Nanobody substitutions at the strand face of KhpA

The nanobody covers a patch of β-strands, with adjoining loops and helical segments, on the RNA-binding protein KhpA from an Acidobacteriota bacterium. All structures and outcomes described here are computed, not measured.

Target sequence: MSLDGRMRAFLESVVRALVEKPDSARVEVLDGRRATRFLLHVDPEDRGQVIGKEGLTIRALRTLVEISAHRHRRRFEVEIPD

Starting nanobody: QVQLAETGGGLVQPGGARTLSCAASESIVSKYLMGWYRQAPGKPRELVAEIFPSGSTNYGDSLKGRFTISRDNAANTVNLQMNNLAPEDTALYYCNAQRYGSRRTLDYWGQGTQVTVSS

The predicted pose of the binder on its target:
Amino acid sequence: MSLDGRMRAFLESVVRALVEKPDSARVEVLDGRRATRFLLHVDPEDRGQVIGKEGLTIRALRTLVEISAHRHRRRFEVEIPD
Amino acid sequence: QVQLAETGGGLVQPGGARTLSCAASESIVSKYLMGWYRQAPGKPRELVAEIFPSGSTNYGDSLKGRFTISRDNAANTVNLQMNNLAPEDTALYYCNAQRYGSRRTLDYWGQGTQVTVSS
Repeated sequence: MSLDGRMRAFLESVVRALVEKPDSARVEVLDGRRATRFLLHVDPEDRGQVIGKEGLTIRALRTLVEISAHRHRRRFEVEIPD
Repeated sequence: QVQLAETGGGLVQPGGARTLSCAASESIVSKYLMGWYRQAPGKPRELVAEIFPSGSTNYGDSLKGRFTISRDNAANTVNLQMNNLAPEDTALYYCNAQRYGSRRTLDYWGQGTQVTVSS
């Protein structure tokens, strides 16, 4: 499994553990020129669970992803699309 | 109400190729997460491929490279090209449609089309 695939699976597993409707959660991988983007699709009612109080949860996810990206000389971005 | 109809299954020899097609009853292919899943007897259903509204794709862990998902938004169809088929690919293949961020109960499934790879 590729690094991108492993990261997608990791994020999907974590997001599904955070939300009320895990079966509605998907992580989309978009290869961009500057970075690989991971889009966290969740039920609208679950956006707050993924963002967390004061954005703490989404920032934690971004931190972990950035550490992995740096180790592998990659650039990753995590987004929650509207 | 969305209805999904799979076609293209049947018997195929090892190393062979086959294209499955999924026709949707409504114009949803460009708007929904469309996917192919499969289930062999005695095994859980597994993701084969999916295509997002953006056109980006995702494949099951061991399936990338042999299988390709595509869509025709004008025809409202989603296709699965399967190459170099082996007996372990024998399964009932299902088309699935999901709205992003919707509850799981809003999923739509086809009845499935059987692909059998002779040994």

Numbering runs sequentially along each chain, not by an antibody scheme, and residues belong to the nanobody unless marked as the target's. At the start, Leu33, Tyr37, Glu50, Phe52 and Gln98 surround target Arg26. Two CDR2 serines hydrogen-bond to target Glu28, and CDR3 reaches target His41 and Glu45. Each trial is made from, and compared with, the best design so far, called the parent sequence.

Trial 1, p.Ser54Tyr, replaces one of the serines bonded to target Glu28. It underperforms in silico and is dropped. The variant cannot be placed reliably on the target; a bulky ring may be unable to reproduce serine's short hydrogen bond.

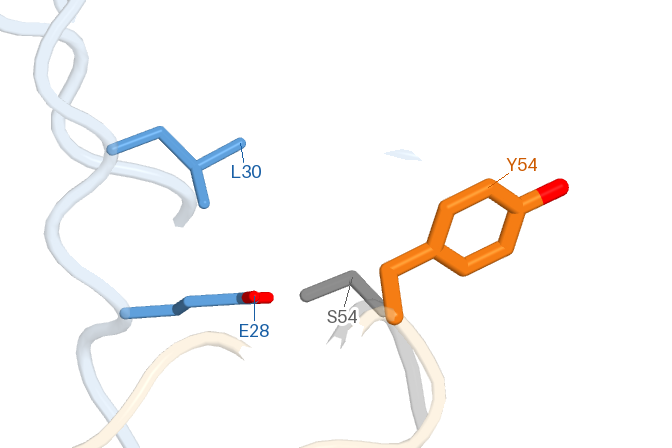
p.Ser54Tyr overlaid on the parent's pose, with the old side chain gray, the new one orange, and target Glu28 and Leu30 blue. Only one of the repeated predictions is pictured each time, with dashes for its possible hydrogen bonds; a bond that most other predictions lack is treated as absent in the text.

Trial 2, p.Arg103Ser, replaces the CDR3 arginine salt-bridged to target Glu45. It greatly outperforms in silico and becomes the parent sequence. Ser103 only grazes target Pro44 and Glu45, but the nanobody shifts, and Tyr100 now hydrogen-bonds to the backbone of target Ser24 and rests against target Ser24 and Val42. Giving up the salt bridge probably lets CDR3 settle more snugly.

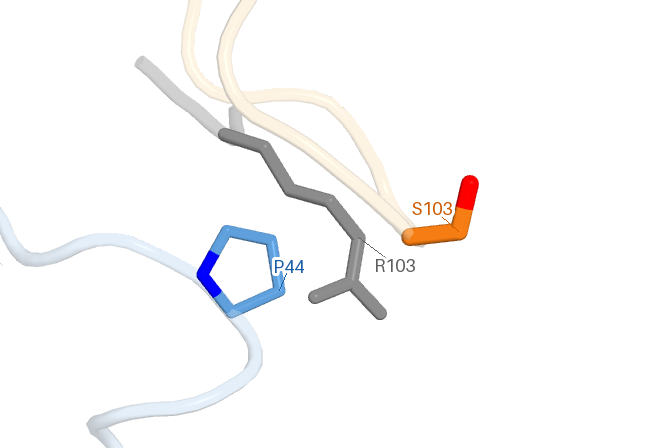
p.Arg103Ser beside target Pro44, with the earlier nanobody overlaid on the new pose.

Trial 3 pairs p.Asn58Thr, at a residue brushing target Arg8, with p.Thr105Ser, at one hydrogen-bonded to target Asp43. The pair is predicted to be severely damaging. No dependable binding mode emerges, so the contacts cannot explain why such mild changes cost so much.

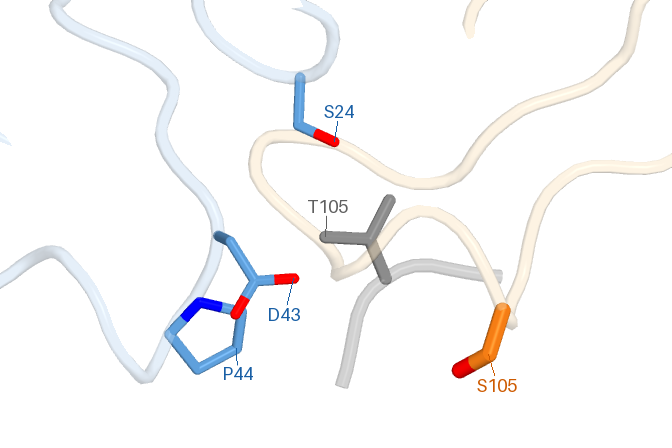
p.Thr105Ser on the parent's pose, near target Ser24, Asp43 and Pro44.

Trial 4, p.Tyr100Phe, removes the hydroxyl from a residue that bonds to the target Ser24 backbone and lies against target Ser24, His41 and Val42. It underperforms badly in silico. Phe100 contacts target Arg26 and His41, Phe52 loses both of those residues, and Thr105 loses its bond to target Asp43. In this sequence, the hydroxyl seems to hold CDR3 in position.

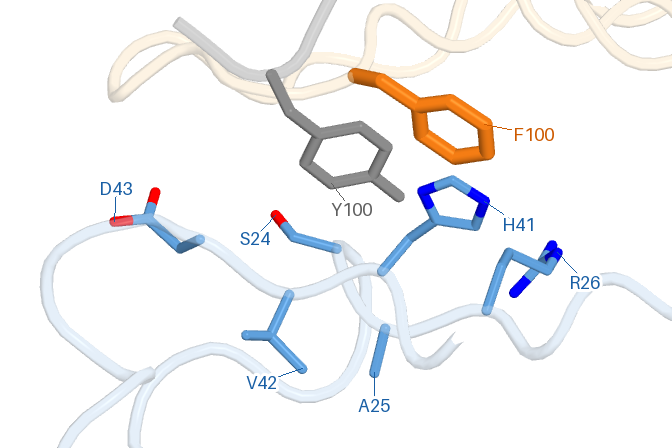
p.Tyr100Phe among target Ser24, Arg26, His41 and Val42.

Trial 5 combines p.Leu33Val, p.Gly101Ser and p.Ser102Asn. Leu33 in CDR1 leans on target Arg26, while the two CDR3 residues skim target Pro44. The prediction is strongly damaging, with no reliable placement. Valine may be too short to reach the arginine, or the loop may need glycine's flexibility.

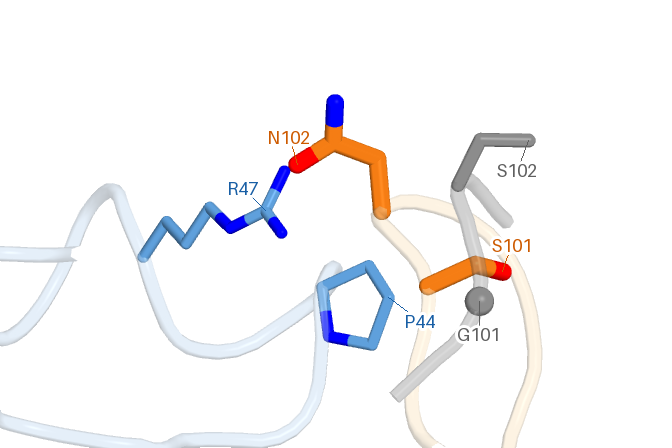
p.Gly101Ser and p.Ser102Asn on the parent's pose, near target Pro44 and Arg47.

Trial 6 makes p.Phe52Tyr and p.Arg104Val. Phe52 in CDR2 lies across target Arg26, Glu28 and His41, whereas Arg104 hardly meets target Asp43 and Pro44. In silico, the variant underperforms by a wide margin. Its orientation is uncertain; an added hydroxyl might crowd the strand face, though neither substitution is tested alone.

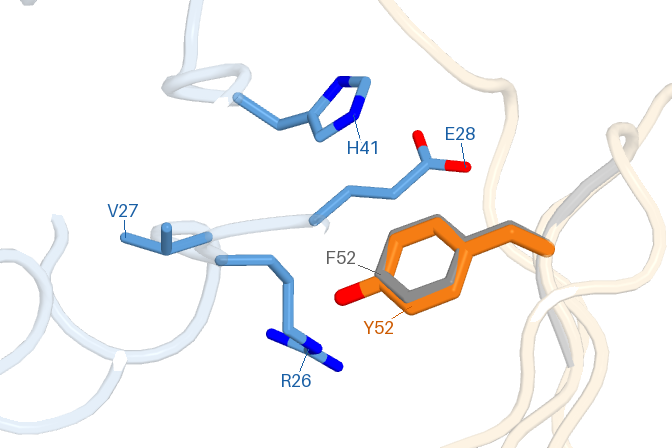
p.Phe52Tyr on the parent's pose, with target Arg26, Glu28 and His41.

Trial 7 introduces p.Ser54Leu and p.Tyr100Trp, at residues bonded to target Glu28 and the target Ser24 backbone, respectively. Together they are predicted to be highly damaging. No convincing complex results, plausibly because two hydrogen-bonding hydroxyls give way to larger groups.

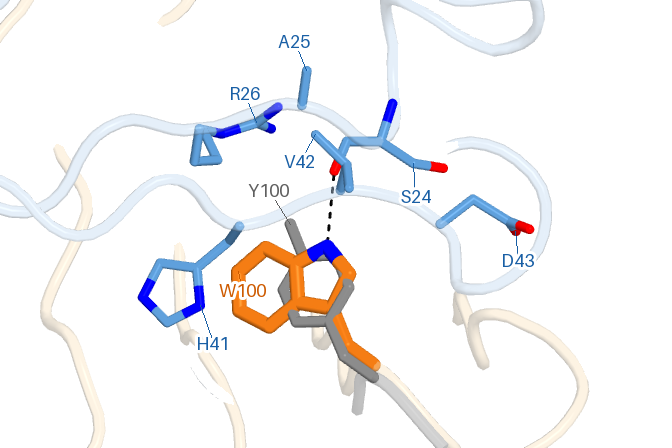
p.Tyr100Trp with target Ser24, Arg26, His41 and Val42.

Trial 8 combines p.Lys31Met, p.Tyr100Phe and p.Asp107Lys. Tyr100 holds the target Ser24 backbone, while Lys31 and Asp107 have no lasting target contact. The set is predicted to be advantageous and is carried forward. Phe100 keeps tyrosine's packing, Lys107 lies against and hydrogen-bonds to target Ser24, and Gln98 bonds to that residue's backbone. Met31 makes no stable contact. The new bonds may replace the anchorage lost when p.Tyr100Phe stands alone.

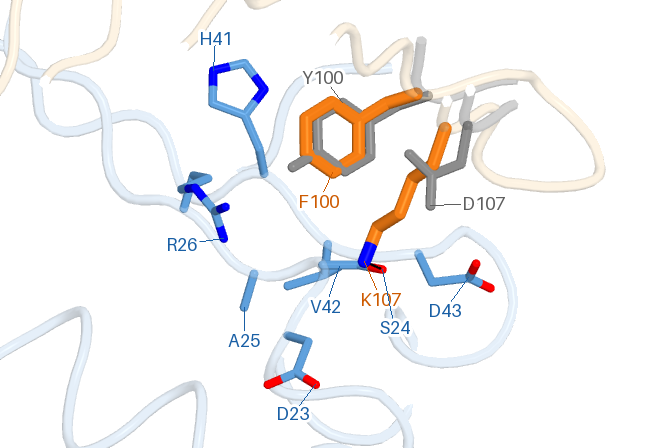
p.Tyr100Phe and p.Asp107Lys around target Asp23, Ser24, His41 and Val42.

Trial 9 joins p.Leu33Glu, at the leucine against target Arg26, with p.Ser54Tyr, at the serine bonded to target Glu28. It heavily underperforms in silico and yields no trustworthy structure. Since p.Ser54Tyr is unfavorable by itself in trial 1, the glutamate's share is unclear.

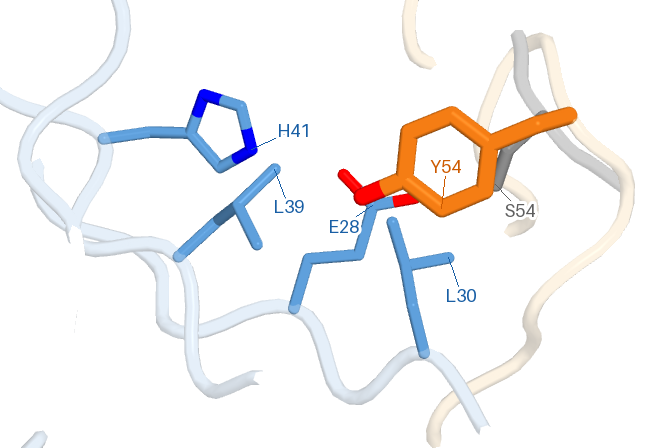
p.Ser54Tyr on the parent's pose, near target Glu28, Leu30, Leu39 and His41.

Trial 10, p.Ser54Gly, removes that same side chain from beside target Glu28. This is predicted to be very damaging. Position 54 loses its hold on the target, and Asn58 loses a hydrogen bond it makes to target Arg8 in the parent sequence. Small size is apparently insufficient without the hydroxyl.

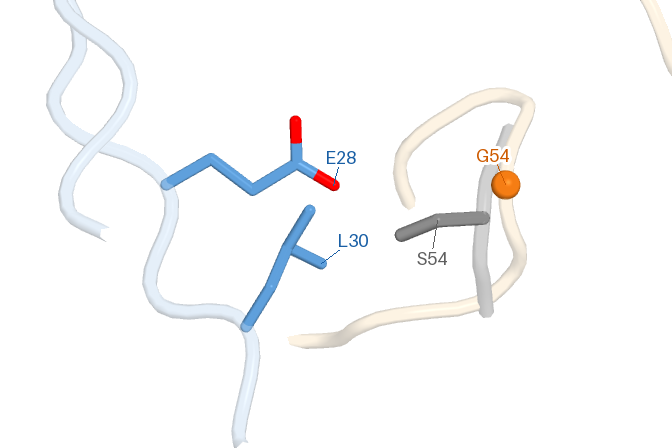
p.Ser54Gly beside target Glu28 and Leu30.

Trial 11 makes p.Ile28Pro, at a CDR1 residue without persistent target contact, and p.Ser102Arg, at one grazing target Pro44. The variant outperforms in silico and becomes the parent sequence. Neither new residue adds a contact. Ser56 switches its hydrogen bond from target Glu28 to the target Val29 backbone, and Asn58 loses its bond to target Arg8. These changes do not clearly explain the gain.

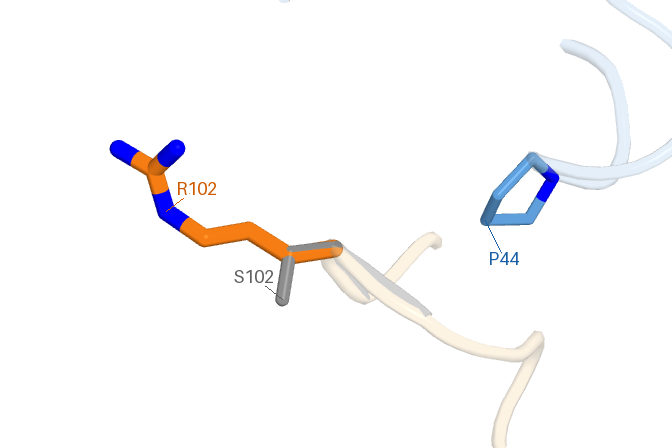
p.Ser102Arg beside target Pro44.

Trial 12, p.Pro53Ser, alters a CDR2 residue that does not consistently touch the target. It is predicted to be tolerated, with essentially no change, and the parent sequence stays. Ser53 is likewise unengaged, which probably accounts for the result.

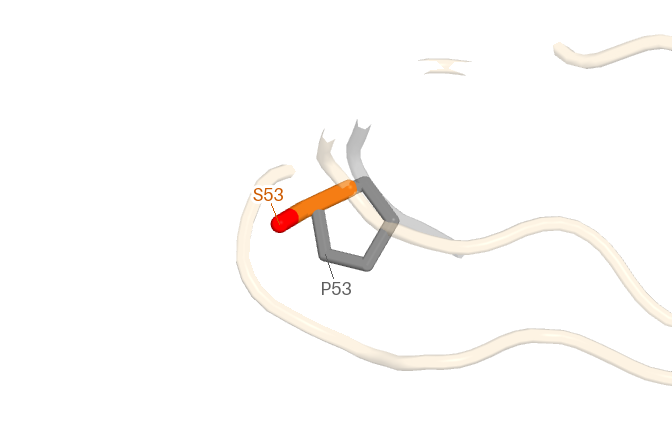
p.Pro53Ser, with no target residue near enough to be drawn.

Trial 13, p.Glu50Arg, reverses the charge of the CDR2 residue salt-bridged to target Arg26. It underperforms sharply in silico. Arg50 pairs with target Glu12 and touches target Arg26, but sits near the positive target Arg8 and Arg16. Ser56 returns from target Val29 to target Glu28, and Gln98 bonds to target Arg26. Repulsion and loss of the original bridge likely outweigh the new bonds.

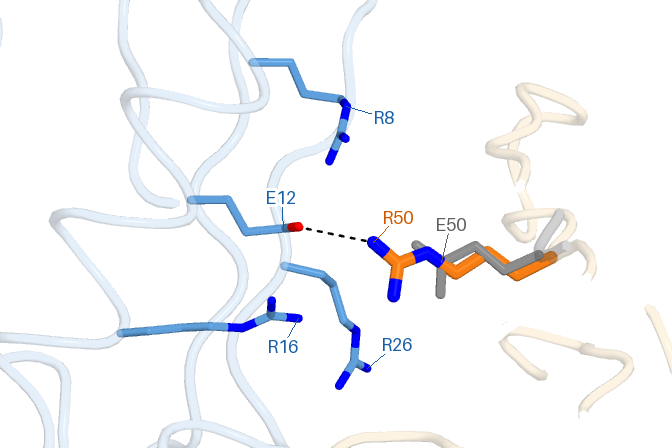
p.Glu50Arg among target Arg8, Glu12, Arg16 and Arg26.

Trial 14 combines p.Gln98Ile, p.Phe100Tyr and p.Ser103Thr. Gln98 bonds to the target Ser24 backbone, Phe100 covers target Ser24, His41 and Val42, and Ser103 skims target Pro44. Predicted to be advantageous, all three are kept. Tyr100 regains its bond to the target Ser24 backbone, while Ile98 and Thr103 only brush target Arg26 and Pro44, respectively. Thr105 loses a backbone hydrogen bond to target Asp43. The restored hydroxyl may help, but its effect is not isolated.

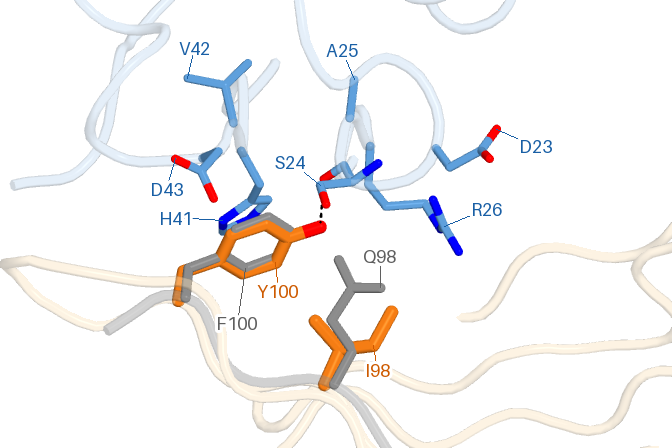
p.Phe100Tyr and p.Gln98Ile near target Ser24, Arg26, His41 and Val42.

Trial 15 makes p.Phe52Leu, p.Ser56Asn and p.Ile98Phe. Phe52 spans target Arg26, Glu28 and His41, Ser56 meets target Glu28 and the target Val29 backbone, and Ile98 grazes target Arg26. The combination is predicted to be severely damaging, leaving the binding mode unresolved. Losing the flat ring at 52 or adding bulk at 56 or 98 could be responsible.

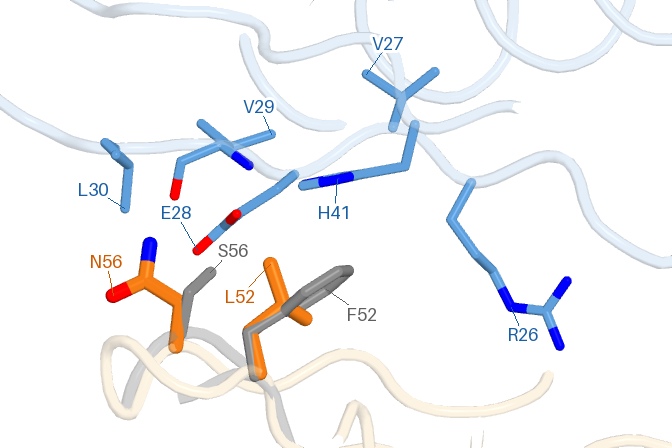
p.Phe52Leu and p.Ser56Asn on the parent's pose, with target Arg26, Glu28, Val29 and His41.

Trial 16 introduces p.Leu33Gln, p.Asn58Asp and p.Thr103Leu, at residues touching target Arg26, Arg8 and, faintly, Pro44. It greatly underperforms in silico, without a credible placement. Any attraction between aspartate and target Arg8 seems insufficient, and losing leucine's nonpolar contact at 33 may contribute.

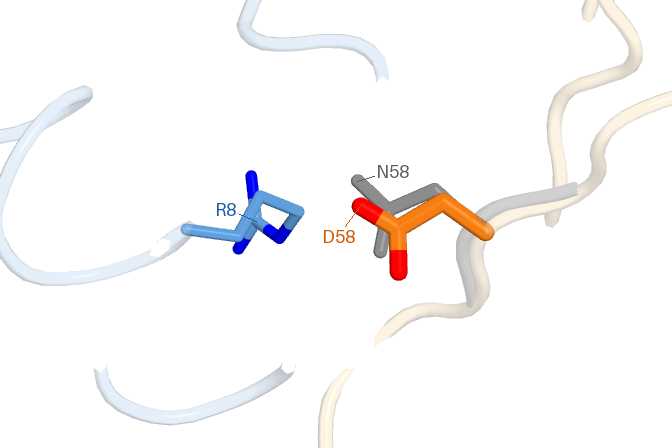
p.Asn58Asp on the parent's pose, beside target Arg8.

Trial 17 pairs p.Tyr100Thr, at the ring against target Ser24, His41 and Val42, with p.Arg102Tyr, at a residue skimming target Pro44. It is predicted to be strongly damaging. Thr100 contacts only target Pro44, Tyr102 remains marginal, and Lys107 stops resting on target Ser24. Threonine is probably too short to supply tyrosine's packing and its bond to the target backbone.

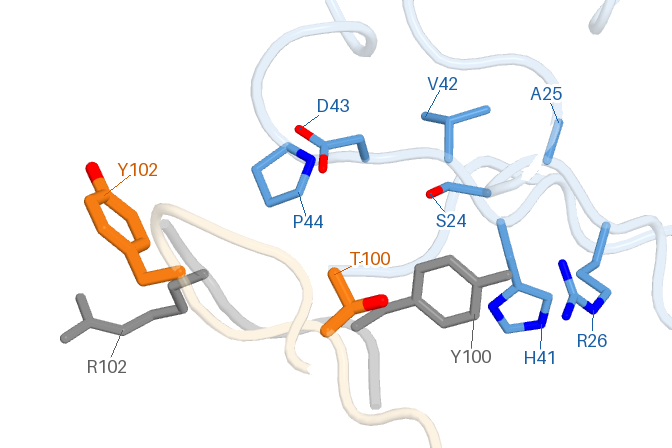
p.Tyr100Thr and p.Arg102Tyr with target Ser24, His41, Val42 and Pro44.

The best design is that of trial 14, which far outperforms the starting nanobody in silico and has a confidently predicted interface. Relative to the start, it carries p.Ile28Pro, p.Lys31Met, p.Gln98Ile, p.Ser102Arg, p.Arg103Thr and p.Asp107Lys.

Final nanobody: QVQLAETGGGLVQPGGARTLSCAASESPVSMYLMGWYRQAPGKPRELVAEIFPSGSTNYGDSLKGRFTISRDNAANTVNLQMNNLAPEDTALYYCNAIRYGRTRTLKYWGQGTQVTVSS

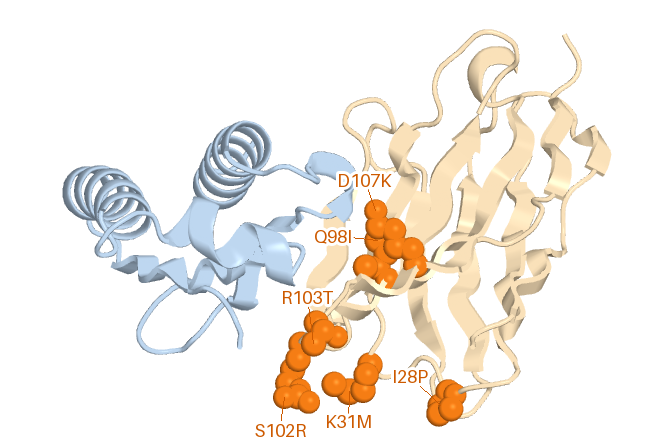
The final complex, with the target pale blue, the nanobody pale orange, and side chains that differ from the start as orange spheres.

The predictions favor a binder that encloses target Arg26 with an acid at 50, a hydrogen-bonding tyrosine at 37, and nonpolar Leu33 and Phe52, although Tyr37 is never varied and the last two change only alongside other residues. Along the strand, they favor small hydroxyl side chains, Ser54 for target Glu28 and, less certainly, Ser56 for the target Val29 backbone, with Asn58 against target Arg8. In CDR3, they favor a six-membered aromatic ring at 100 over target His41 and Val42, hydrogen bonds to target Ser24 from Tyr100 and Lys107, Thr105 bonded to target Asp43, and a small polar residue at 103. They disfavor a positive charge at 50, bulk or glycine at 54, arginine at 103 despite its salt bridge, and removing the Tyr100 hydroxyl without another anchor on target Ser24.